# Side-chain replacements in a minibinder against an HxlR family regulator

## The starting design and its position

The starting design was a 63-residue minibinder directed at an HxlR family transcriptional regulator from Paenibacillus. All structures and binding outcomes described here were predictions from a modelled interface, and none was measured.

Target: MSLPKKTFLCEKELTISVISGKWKPMILWYLGQQETRRFCELKKMLLPVTQKILTNQLRELEEDLLIHREVYPVYPAKVEYSLTEHGKSIIPILEMMKKWGDNYKQSVVGYEVEIKDPNWEQIAEQS

Starting design: PTLRDYIKISARRLRKEGKLSDKEFDLVMALAEGDLDSQVTAAEILQNAAENGPSDDYLEPDQ

Predicted starting complex, target first:
Amino acid sequence: MSLPKKTFLCEKELTISVISGKWKPMILWYLGQQETRRFCELKKMLLPVTQKILTNQLRELEEDLLIHREVYPVYPAKVEYSLTEHGKSIIPILEMMKKWGDNYKQSVVGYEVEIKDPNWEQIAEQS
Amino acid sequence: PTLRDYIKISARRLRKEGKLSDKEFDLVMALAEGDLDSQVTAAEILQNAAENGPSDDYLEPDQ
């Protein structure tokens, strides 16, 4: 049997296909801040994300080998997520994207840029 | 005990504690009999219920 083929214009398009979207960059970012995170913890950090959306995003990231899922047969049932080595290697890319965005917003003319980071640590510092 | 068994035990306890609705319980019990992805979905519902109480995220298909 032959493997299915995916065709890309360049390697950057491949990278975008695995990490882009509303939720995946932030999921990877939060998993990079701590060795593991529980599903309910991620959900709270990403509100207003729903359980269904977050579950689907995590499955896609797992299929792309960026995250690892651990299931613990304990009461109550516990599911934890962490970055794989591939997922960890994306963190410097996200850092550079943030740095670029920080610099870009200072140069923008014609509209105002507002950054609202739902990170609970940043929210606490802002209040 | 299997992952299926822990899911069912968790569901029964959380329902008794009022943290899992009857509709969520029925869903979780059905998911427990499915494949690994279904069982993990059940575990995630239970984990959220243990911390936040009843939710309708999986019960409303238009969300």
């Amino acid at each position: 049997m032959s493997l299915p083929k995916k065709t890309f214009l360049c390697e950057k398009e491949l990278t975008i296909s695995v990490i882009s979207g509303k939720w995946k960059p932030m999921i990877l970012w939060y998993l990079g801040q701590q060795e593991t995170r529980r599903f309910c913890e991620l959900k709270k950090m990403l509100l207003p994300v729903t359980q269904k959306i977050l579950t689907n995003q995590l499955r896609e990231l797992e299929e792309d080998l960026l995250i690892h899922r651990e299931v613990y047969p304990v009461y109550p049932a516990k599911v934890e997520y962490s970055l794989t080595e591939h997922g960890k290697s994306i963190i410097p890319i996200l850092e550079m994207m943030k740095k670029w965005g920080d610099n870009y917003k200072q140069s923008v003319v014609g509209y105002e840029v507002e950054i609202k980071d739902p990170n609970w640590e940043q929210i606490a510092e802002q209040s | 005990p299997t992952l299926r068994d822990y899911i069912k035990i968790s569901a029964r306890r959380l329902r008794k504690e009022g943290k899992l609705s009857d509709k969520e319980f029925d869903l979780v019990m059905a998911l427990a009999e499915g494949d690994l992805d279904s069982q993990v979905t059940a575990a995630e519902i239970l984990q959220n219920a243990a911390e936040n109480g009843p939710s309708d995220d999986y019960l409303e298909p238009d969300q």

The binder's helix 1 lay along the target's V71 and its P73–A77 loop. Helix 3 crossed the target's F39, C40, T55, V79 and Y81, with acidic side chains reaching the target's R38, K44, R59 and R69. The binder's tail rested against target residues T50–K52.

Each mutant was built on, and compared with, the best design so far, called the reference. Replaced residues always belong to the binder, and the residues they touch belong to the target.

## Helix 1, helix 3 and the tail

The first mutant was Y6N/P61E. In helix 1, Y6 had rested against the target's P73 and V74, while P61 in the tail only grazed K52. The modelled interaction became much stronger, and this mutant became the reference. N6 hydrogen-bonded to the backbone of the target's V74 and A77 and lay against Y75 and A77, and E61 leaned on K52. A short amide plausibly suited the loop's exposed backbone, and an acid suited the lysine, but their contributions could not be separated.

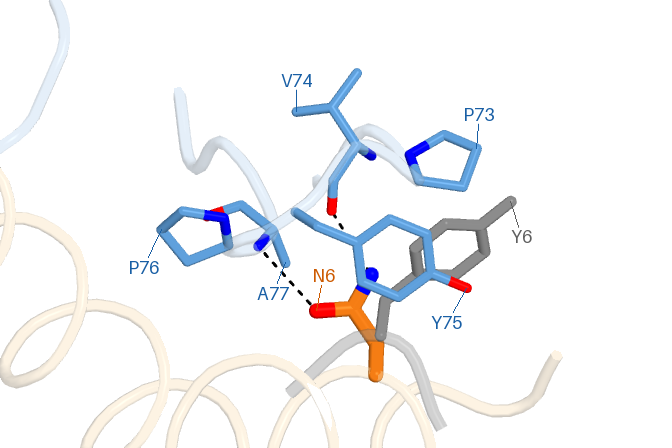
Y6N beside target residues P73–A77, with the old side chain in gray, the new one in orange and the target's residues in blue. Here and below, any dashes link polar atoms that lie close in one sampled model; a bond that most other predictions lack is treated as absent in the text.

R13K/A43N/S55R altered marginal contacts: R13 with the target's Y75, A43 with A77 and V79, and S55 with Q51. It underperformed severely in silico. The model could not place the binder reliably, and such faint original contacts did little to explain why.

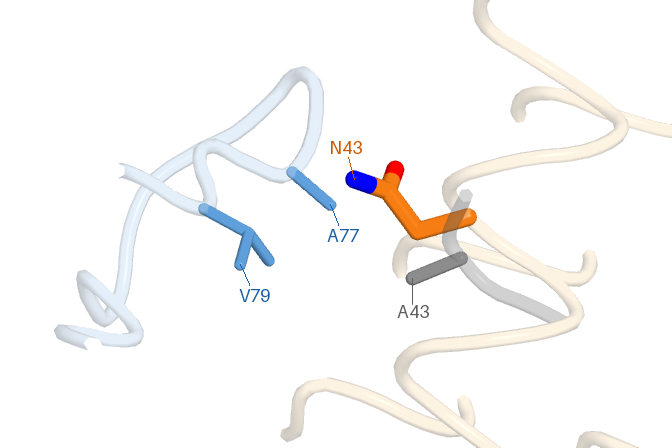
A43N near the target's A77 and V79.

In N6Q/E44D/N52L, N6 had been bonded to the target loop, and N52 had brushed K44. E44, midway along helix 3, had touched the target's F39 and V79 and hydrogen-bonded to Q51, T55 and Y81. By the model, this mutant was less likely to bind. Q6 lost the bond to A77, D44 kept only F39 and Y81, and L52 met K44, while the binder's E51 lost its salt bridges to R38 and K44. Side-chain length probably mattered at positions 6 and 44, since both replacements preserved the chemistry yet shed contacts.

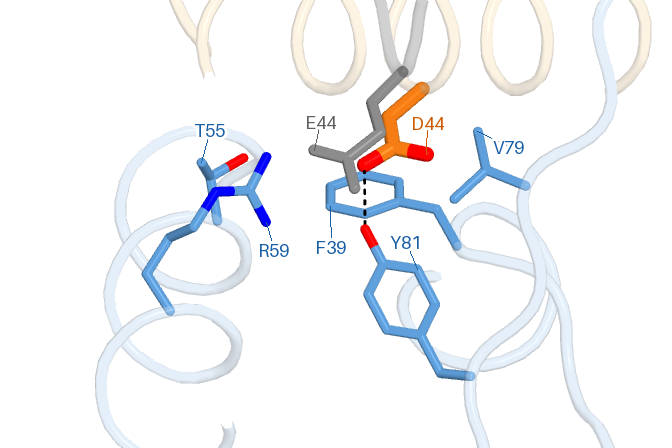
E44D among the target's F39, T55, R59, V79 and Y81.

V40I/A50P changed two helix 3 residues: V40, seated against the target's R69 and V79, and A50, at the fringe of P76. The modelled interaction weakened. I40 additionally reached V71, but P50 had no stable partner, and the binder's D57 lost a salt bridge to the target's K43. Proline, which lacks the amide hydrogen needed within a helix, may have outweighed any benefit from isoleucine.

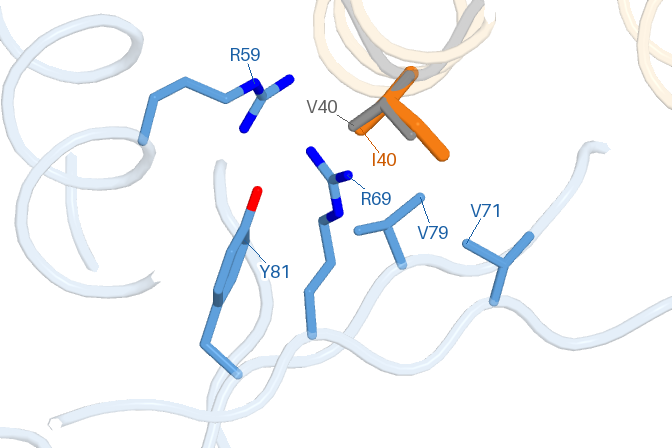
V40I beside the target's R69, V71 and V79.

S10I/E51P replaced S10, which touched the target's P76, and E51, which lay against C40 and paired with R38 and K44. Binding was far less likely, by the model, and no dependable arrangement emerged. P51 removed a well-placed charge and may have distorted helix 3, so the effect of I10 remained unknown.

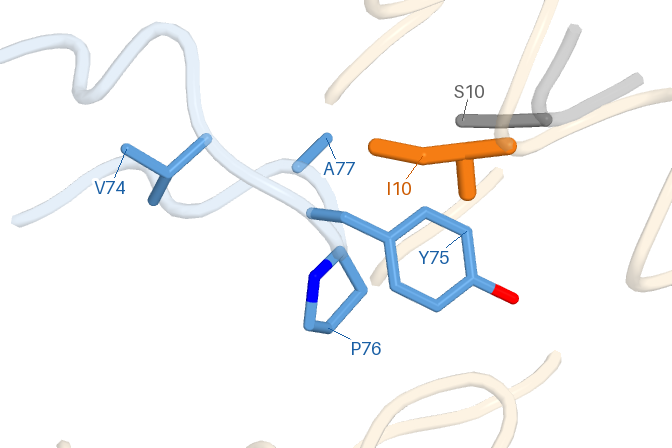
S10I next to the target's V74–A77 loop segment.

In R13K/Q47K, R13 had skimmed the target's Y75, and Q47 had sat in loose contact with R38, F39 and P76–V79. The mutant underperformed the reference by a wide margin in silico, leaving the binding mode unresolved. K47 would have brought positive charge near the target's R38 and K78, a plausible source of repulsion. However, R13K had also appeared in an earlier mutant that could not be placed, and may have contributed.

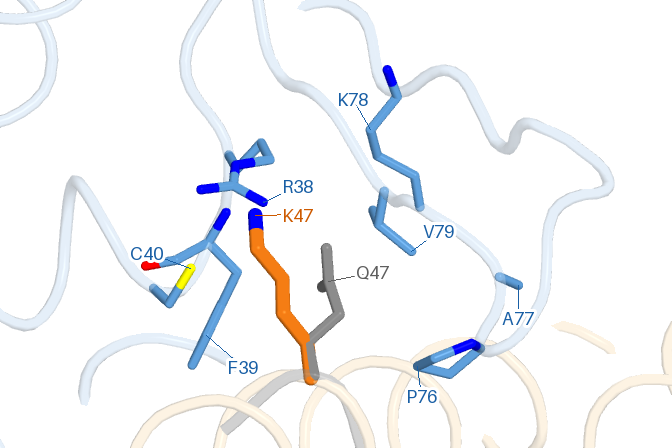
Q47K, laid onto the earlier design's pose, near the target's R38, F39, C40 and P76–V79.

## The target loop and the middle of helix 3

I9E/S10W changed neighbours in helix 1, which had touched the target's Y75 and P76, respectively. This pair outperformed the reference in silico and was carried forward. E9 retained Y75, while W10 spread across Y75, P76 and A77. In helix 3, E44 traded contact with V79 for packing against Y81, and Q47 gained C40. The broad indole ring seemed well suited to the loop's tyrosine and proline rings, although it was not tested alone.

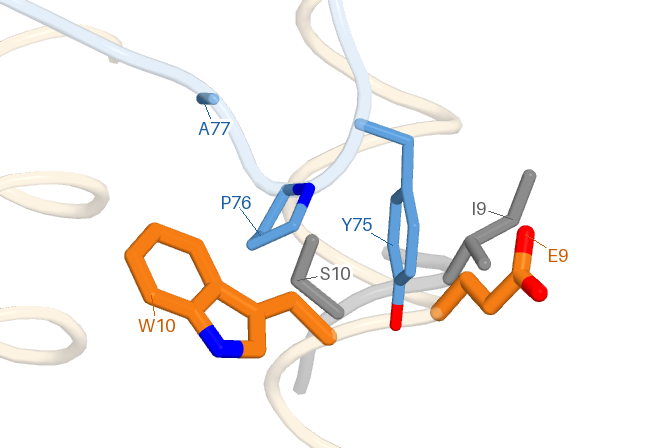
S10W and I9E against the target's Y75, P76 and A77.

N6F/Y58E exchanged the asparagine bonded to the backbone of the target's V74 and A77, along with the tail tyrosine resting on Q51. The modelled interaction grew much weaker, and the binder found no convincing position. Phenylalanine could not supply the amide's hydrogen bonds, and glutamate lacked the tyrosine's flat surface; either loss might have been responsible.

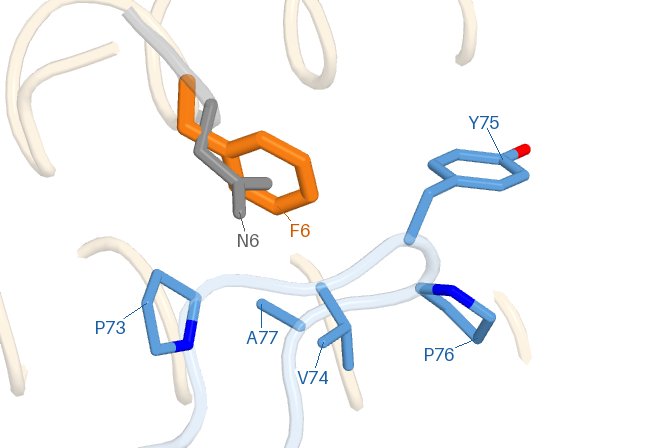
N6F alongside target residues P73–A77.

Before W10G/L36F/Q47M, W10 had covered the target's Y75–A77, L36 had just reached R69, and Q47 had lain against R38 and C40. The model made this mutant far less likely to bind. G10 kept only a trace of contact with Y75, whereas F36 met V71 and M47 met C40, K78 and V79. These new contacts apparently could not offset the missing indole, and glycine may also have loosened helix 1.

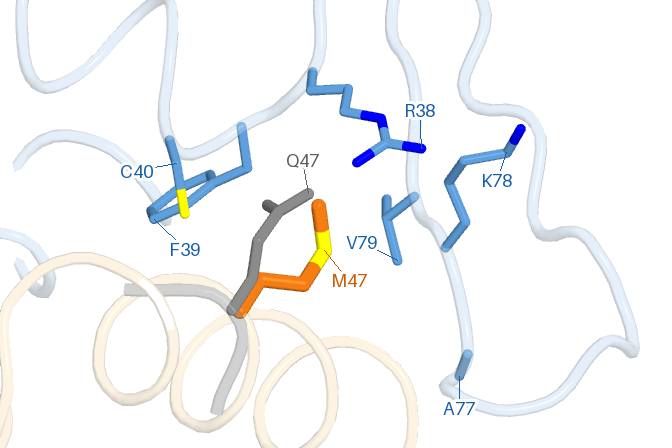
Q47M among the target's R38, C40, K78 and V79.

D37G/E44I/I45L lay wholly within helix 3. D37 had formed salt bridges with the target's R59 and R69; E44 had paired with R59, touched F39 and hydrogen-bonded to Q51 and Y81; I45 had scarcely met Q51. In silico, the mutant underperformed badly. No trustworthy complex was obtained, probably because both acids facing the target's arginines were gone.

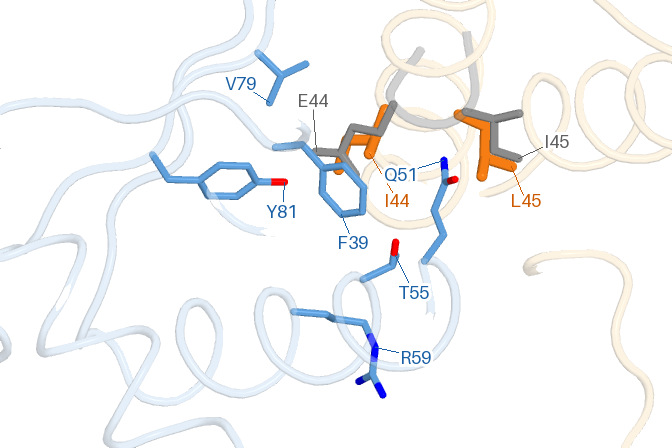
E44I and I45L near the target's F39, Q51, R59 and Y81.

V40E/T41E/E61Q replaced the valine against the target's R69 and V79, the threonine hydrogen-bonded to R59, and a tail glutamate then only glancing K52. A large weakening of the modelled interaction followed, with the binder's placement uncertain. Despite the nearby arginines, the added acids may have been too long for these close-fitting sites, and E40 would have put a charge against the nonpolar V79.

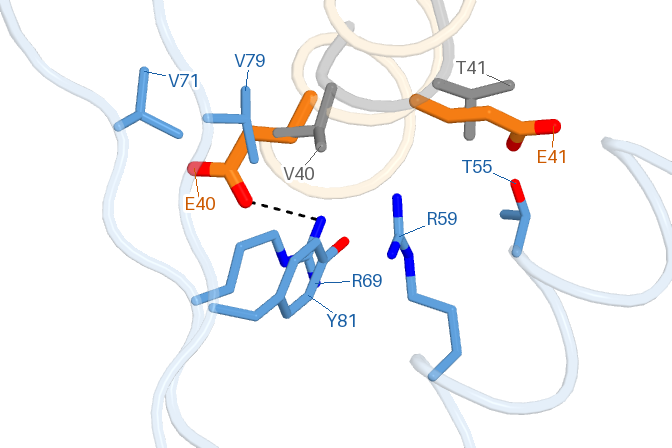
V40E and T41E facing the target's R59, R69 and V79.

## The polar centre and its flanks

W10V/E44N/D57K involved three parts of the binder. W10 had spanned the target's Y75–A77, and E44 had engaged F39, Q51, R59 and Y81. D57 had paired with K43, touched T50 and Q51, and hydrogen-bonded to the Q51 backbone. By the model, binding became much less likely. V10 lost A77, N44 held only F39 and Y81, and K57 made no lasting contact. Smaller side chains and a charge reversal beside the target's K43 probably each took a toll.

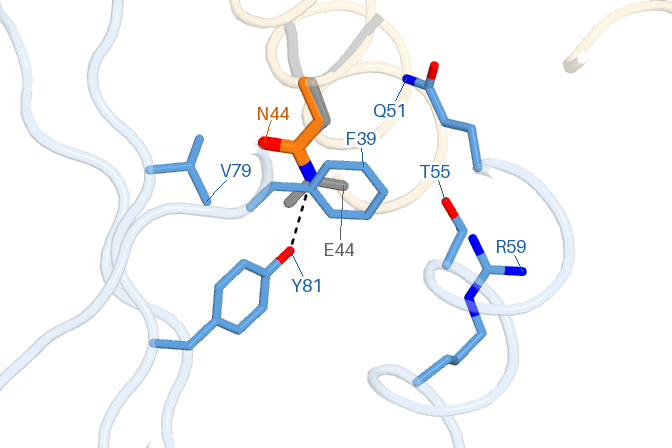
E44N among the target's F39, Q51, R59 and Y81.

D37S/E44M/E51M neutralised acids along helix 3. D37 had paired with the target's R59 and R69, E44 with R59, and E51 with K44. The mutant underperformed heavily in silico, and the model settled on no clear binding mode. Methionine approximated glutamate's reach without its charge, suggesting that filling space was insufficient on this basic surface.

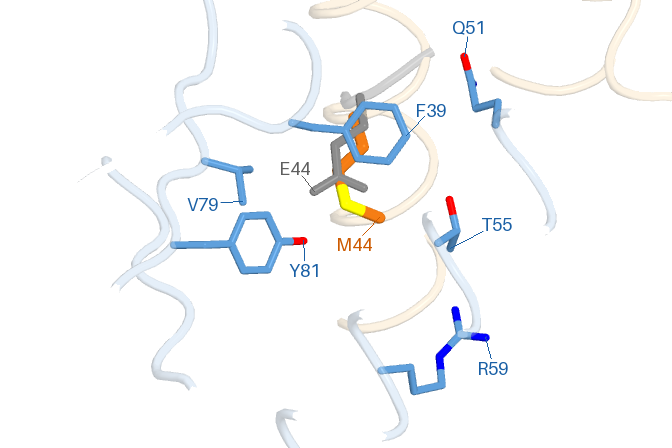
E44M near the target's F39, T55, R59 and Y81.

E44Q/N48F/E51S again altered E44, with its salt bridge to the target's R59, and E51, which had touched C40 and paired with K44. Between them, N48 had lightly met K43 and Q51. The modelled interaction was far weaker. Q44 still touched F39 and hydrogen-bonded to T55 and Y81, and F48 lay against K43 and Q51, but S51 had no consistent partner. The lost salt bridges were the likeliest cause, as hydrogen bonds and added aromatic contact did not compensate.

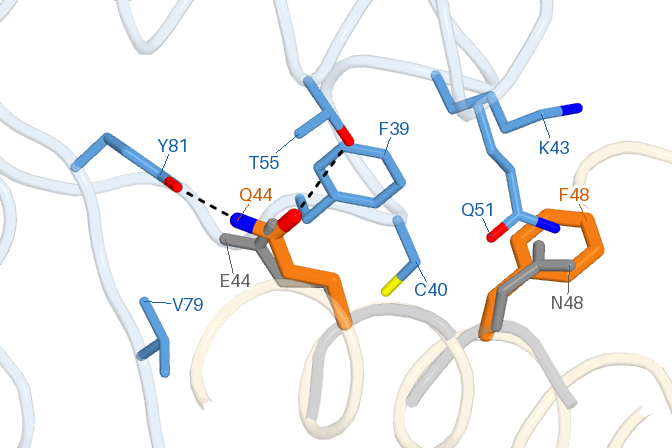
E44Q and N48F beside the target's F39, K43, Q51, T55 and Y81.

## Interface edges and the strand contact

R13F/I45V changed residues that only skirted the target's Y75 and Q51, respectively. The mutant was about as likely to bind as the reference, by the model, and was not retained. F13 and V45 remained just as peripheral, which probably explained the tolerance. Arginine was evidently dispensable at position 13, making its loss a less convincing explanation for the R13K mutants.

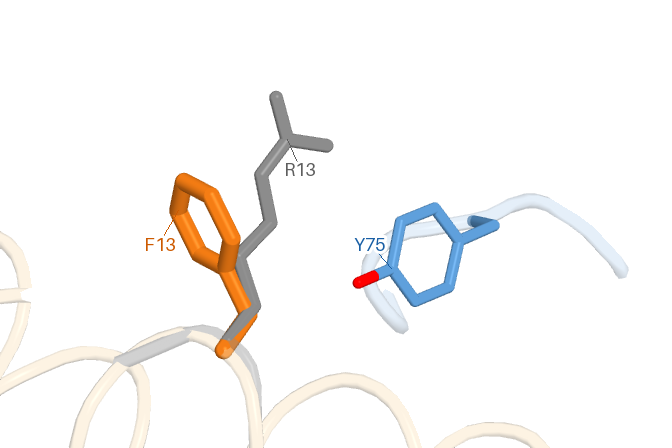
R13F near the target's Y75.

In P1Q/E9T/Q47E, P1 had lacked a regular target partner, E9 had rested on Y75, and Q47 had touched R38 and C40. The modelled interaction strengthened, making this the new reference. Q1 stayed clear of the target and T9 kept Y75. E47 retained both neighbours while adding a salt bridge to R38 and a hydrogen bond to the C40 backbone. An acid beside that arginine was the most plausible source of the gain, consistent with the result for the Q47K mutant, though neither replacement was isolated.

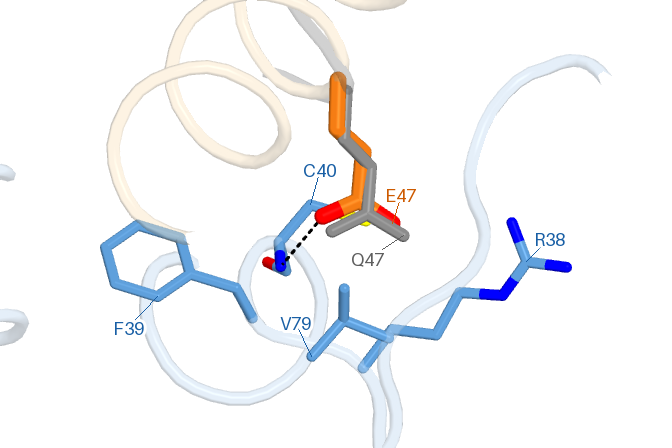
Q47E beside the target's R38, F39 and C40.

V40R/D62E replaced the valine lying against the target's R69 and V79, and a tail aspartate on the margin of K52. It underperformed markedly in silico, and the complex could not be modelled with confidence. R40 would have forced a long, positive side chain next to R69. Taken with the V40E mutant, this suggested that the site disfavoured long side chains of either charge.

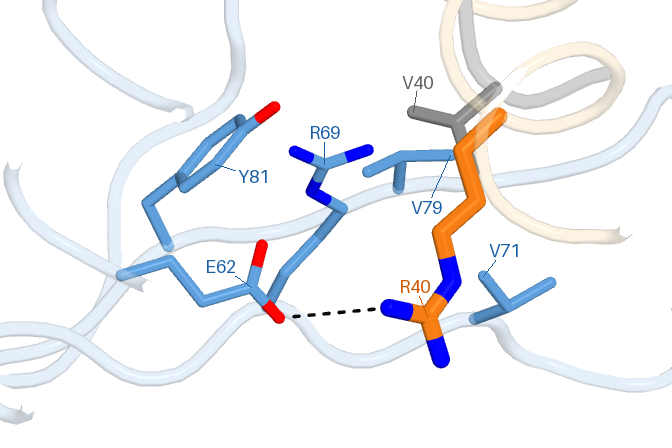
V40R facing the target's E62, R69, V71 and V79.

## The whole interface

The best design overall was the P1Q/E9T/Q47E mutant, which differed from the start by P1Q/Y6N/I9T/S10W/Q47E/P61E. By the model, it was far more likely to bind than the starting design, and its interface was predicted with confidence.

Final design: QTLRDNIKTWARRLRKEGKLSDKEFDLVMALAEGDLDSQVTAAEILENAAENGPSDDYLEEDQ

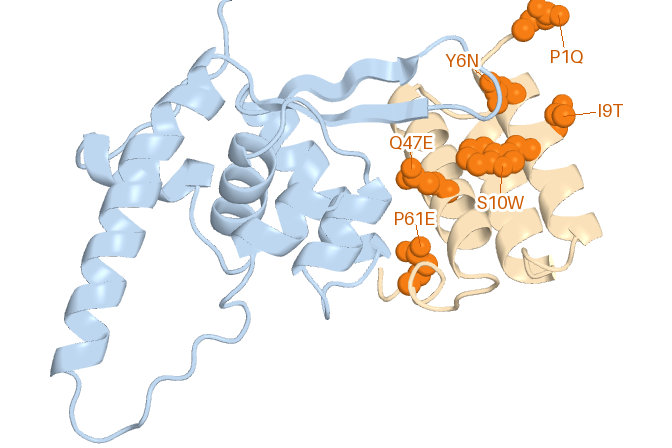
The final complex, with the target in pale blue, the binder in pale orange and the side chains differing from the start as orange spheres.

Because every mutant combined replacements, preferences at individual positions remained inferences. Against the target's V74–A77 loop, the predictions favoured a short amide at binder position 6 for backbone hydrogen bonding and a broad aromatic ring at position 10. Position 9 kept its contact with Y75 whether nonpolar, acidic or small and polar.

Along helix 3, the predictions favoured a compact nonpolar residue at position 40, retention of T41 against the target's R59, and a row of acids. These were D37 facing the target's R69 and R59, E47 facing R38, E51 facing K44, and E44 beside F39, Q51 and Y81. Every mutant that replaced E44 underperformed in silico, although its salt bridge to R59 was not seen in the final model. In the tail, the favoured design paired D57 and E61 with the target's K43 and K52, and laid the ring of Y58 across Q51, K52 and T55.

The predictions disfavoured removing the helix 3 acids, placing positive charge at binder positions 40, 47 or 57, shrinking W10, and introducing proline or glycine into the contacting helices.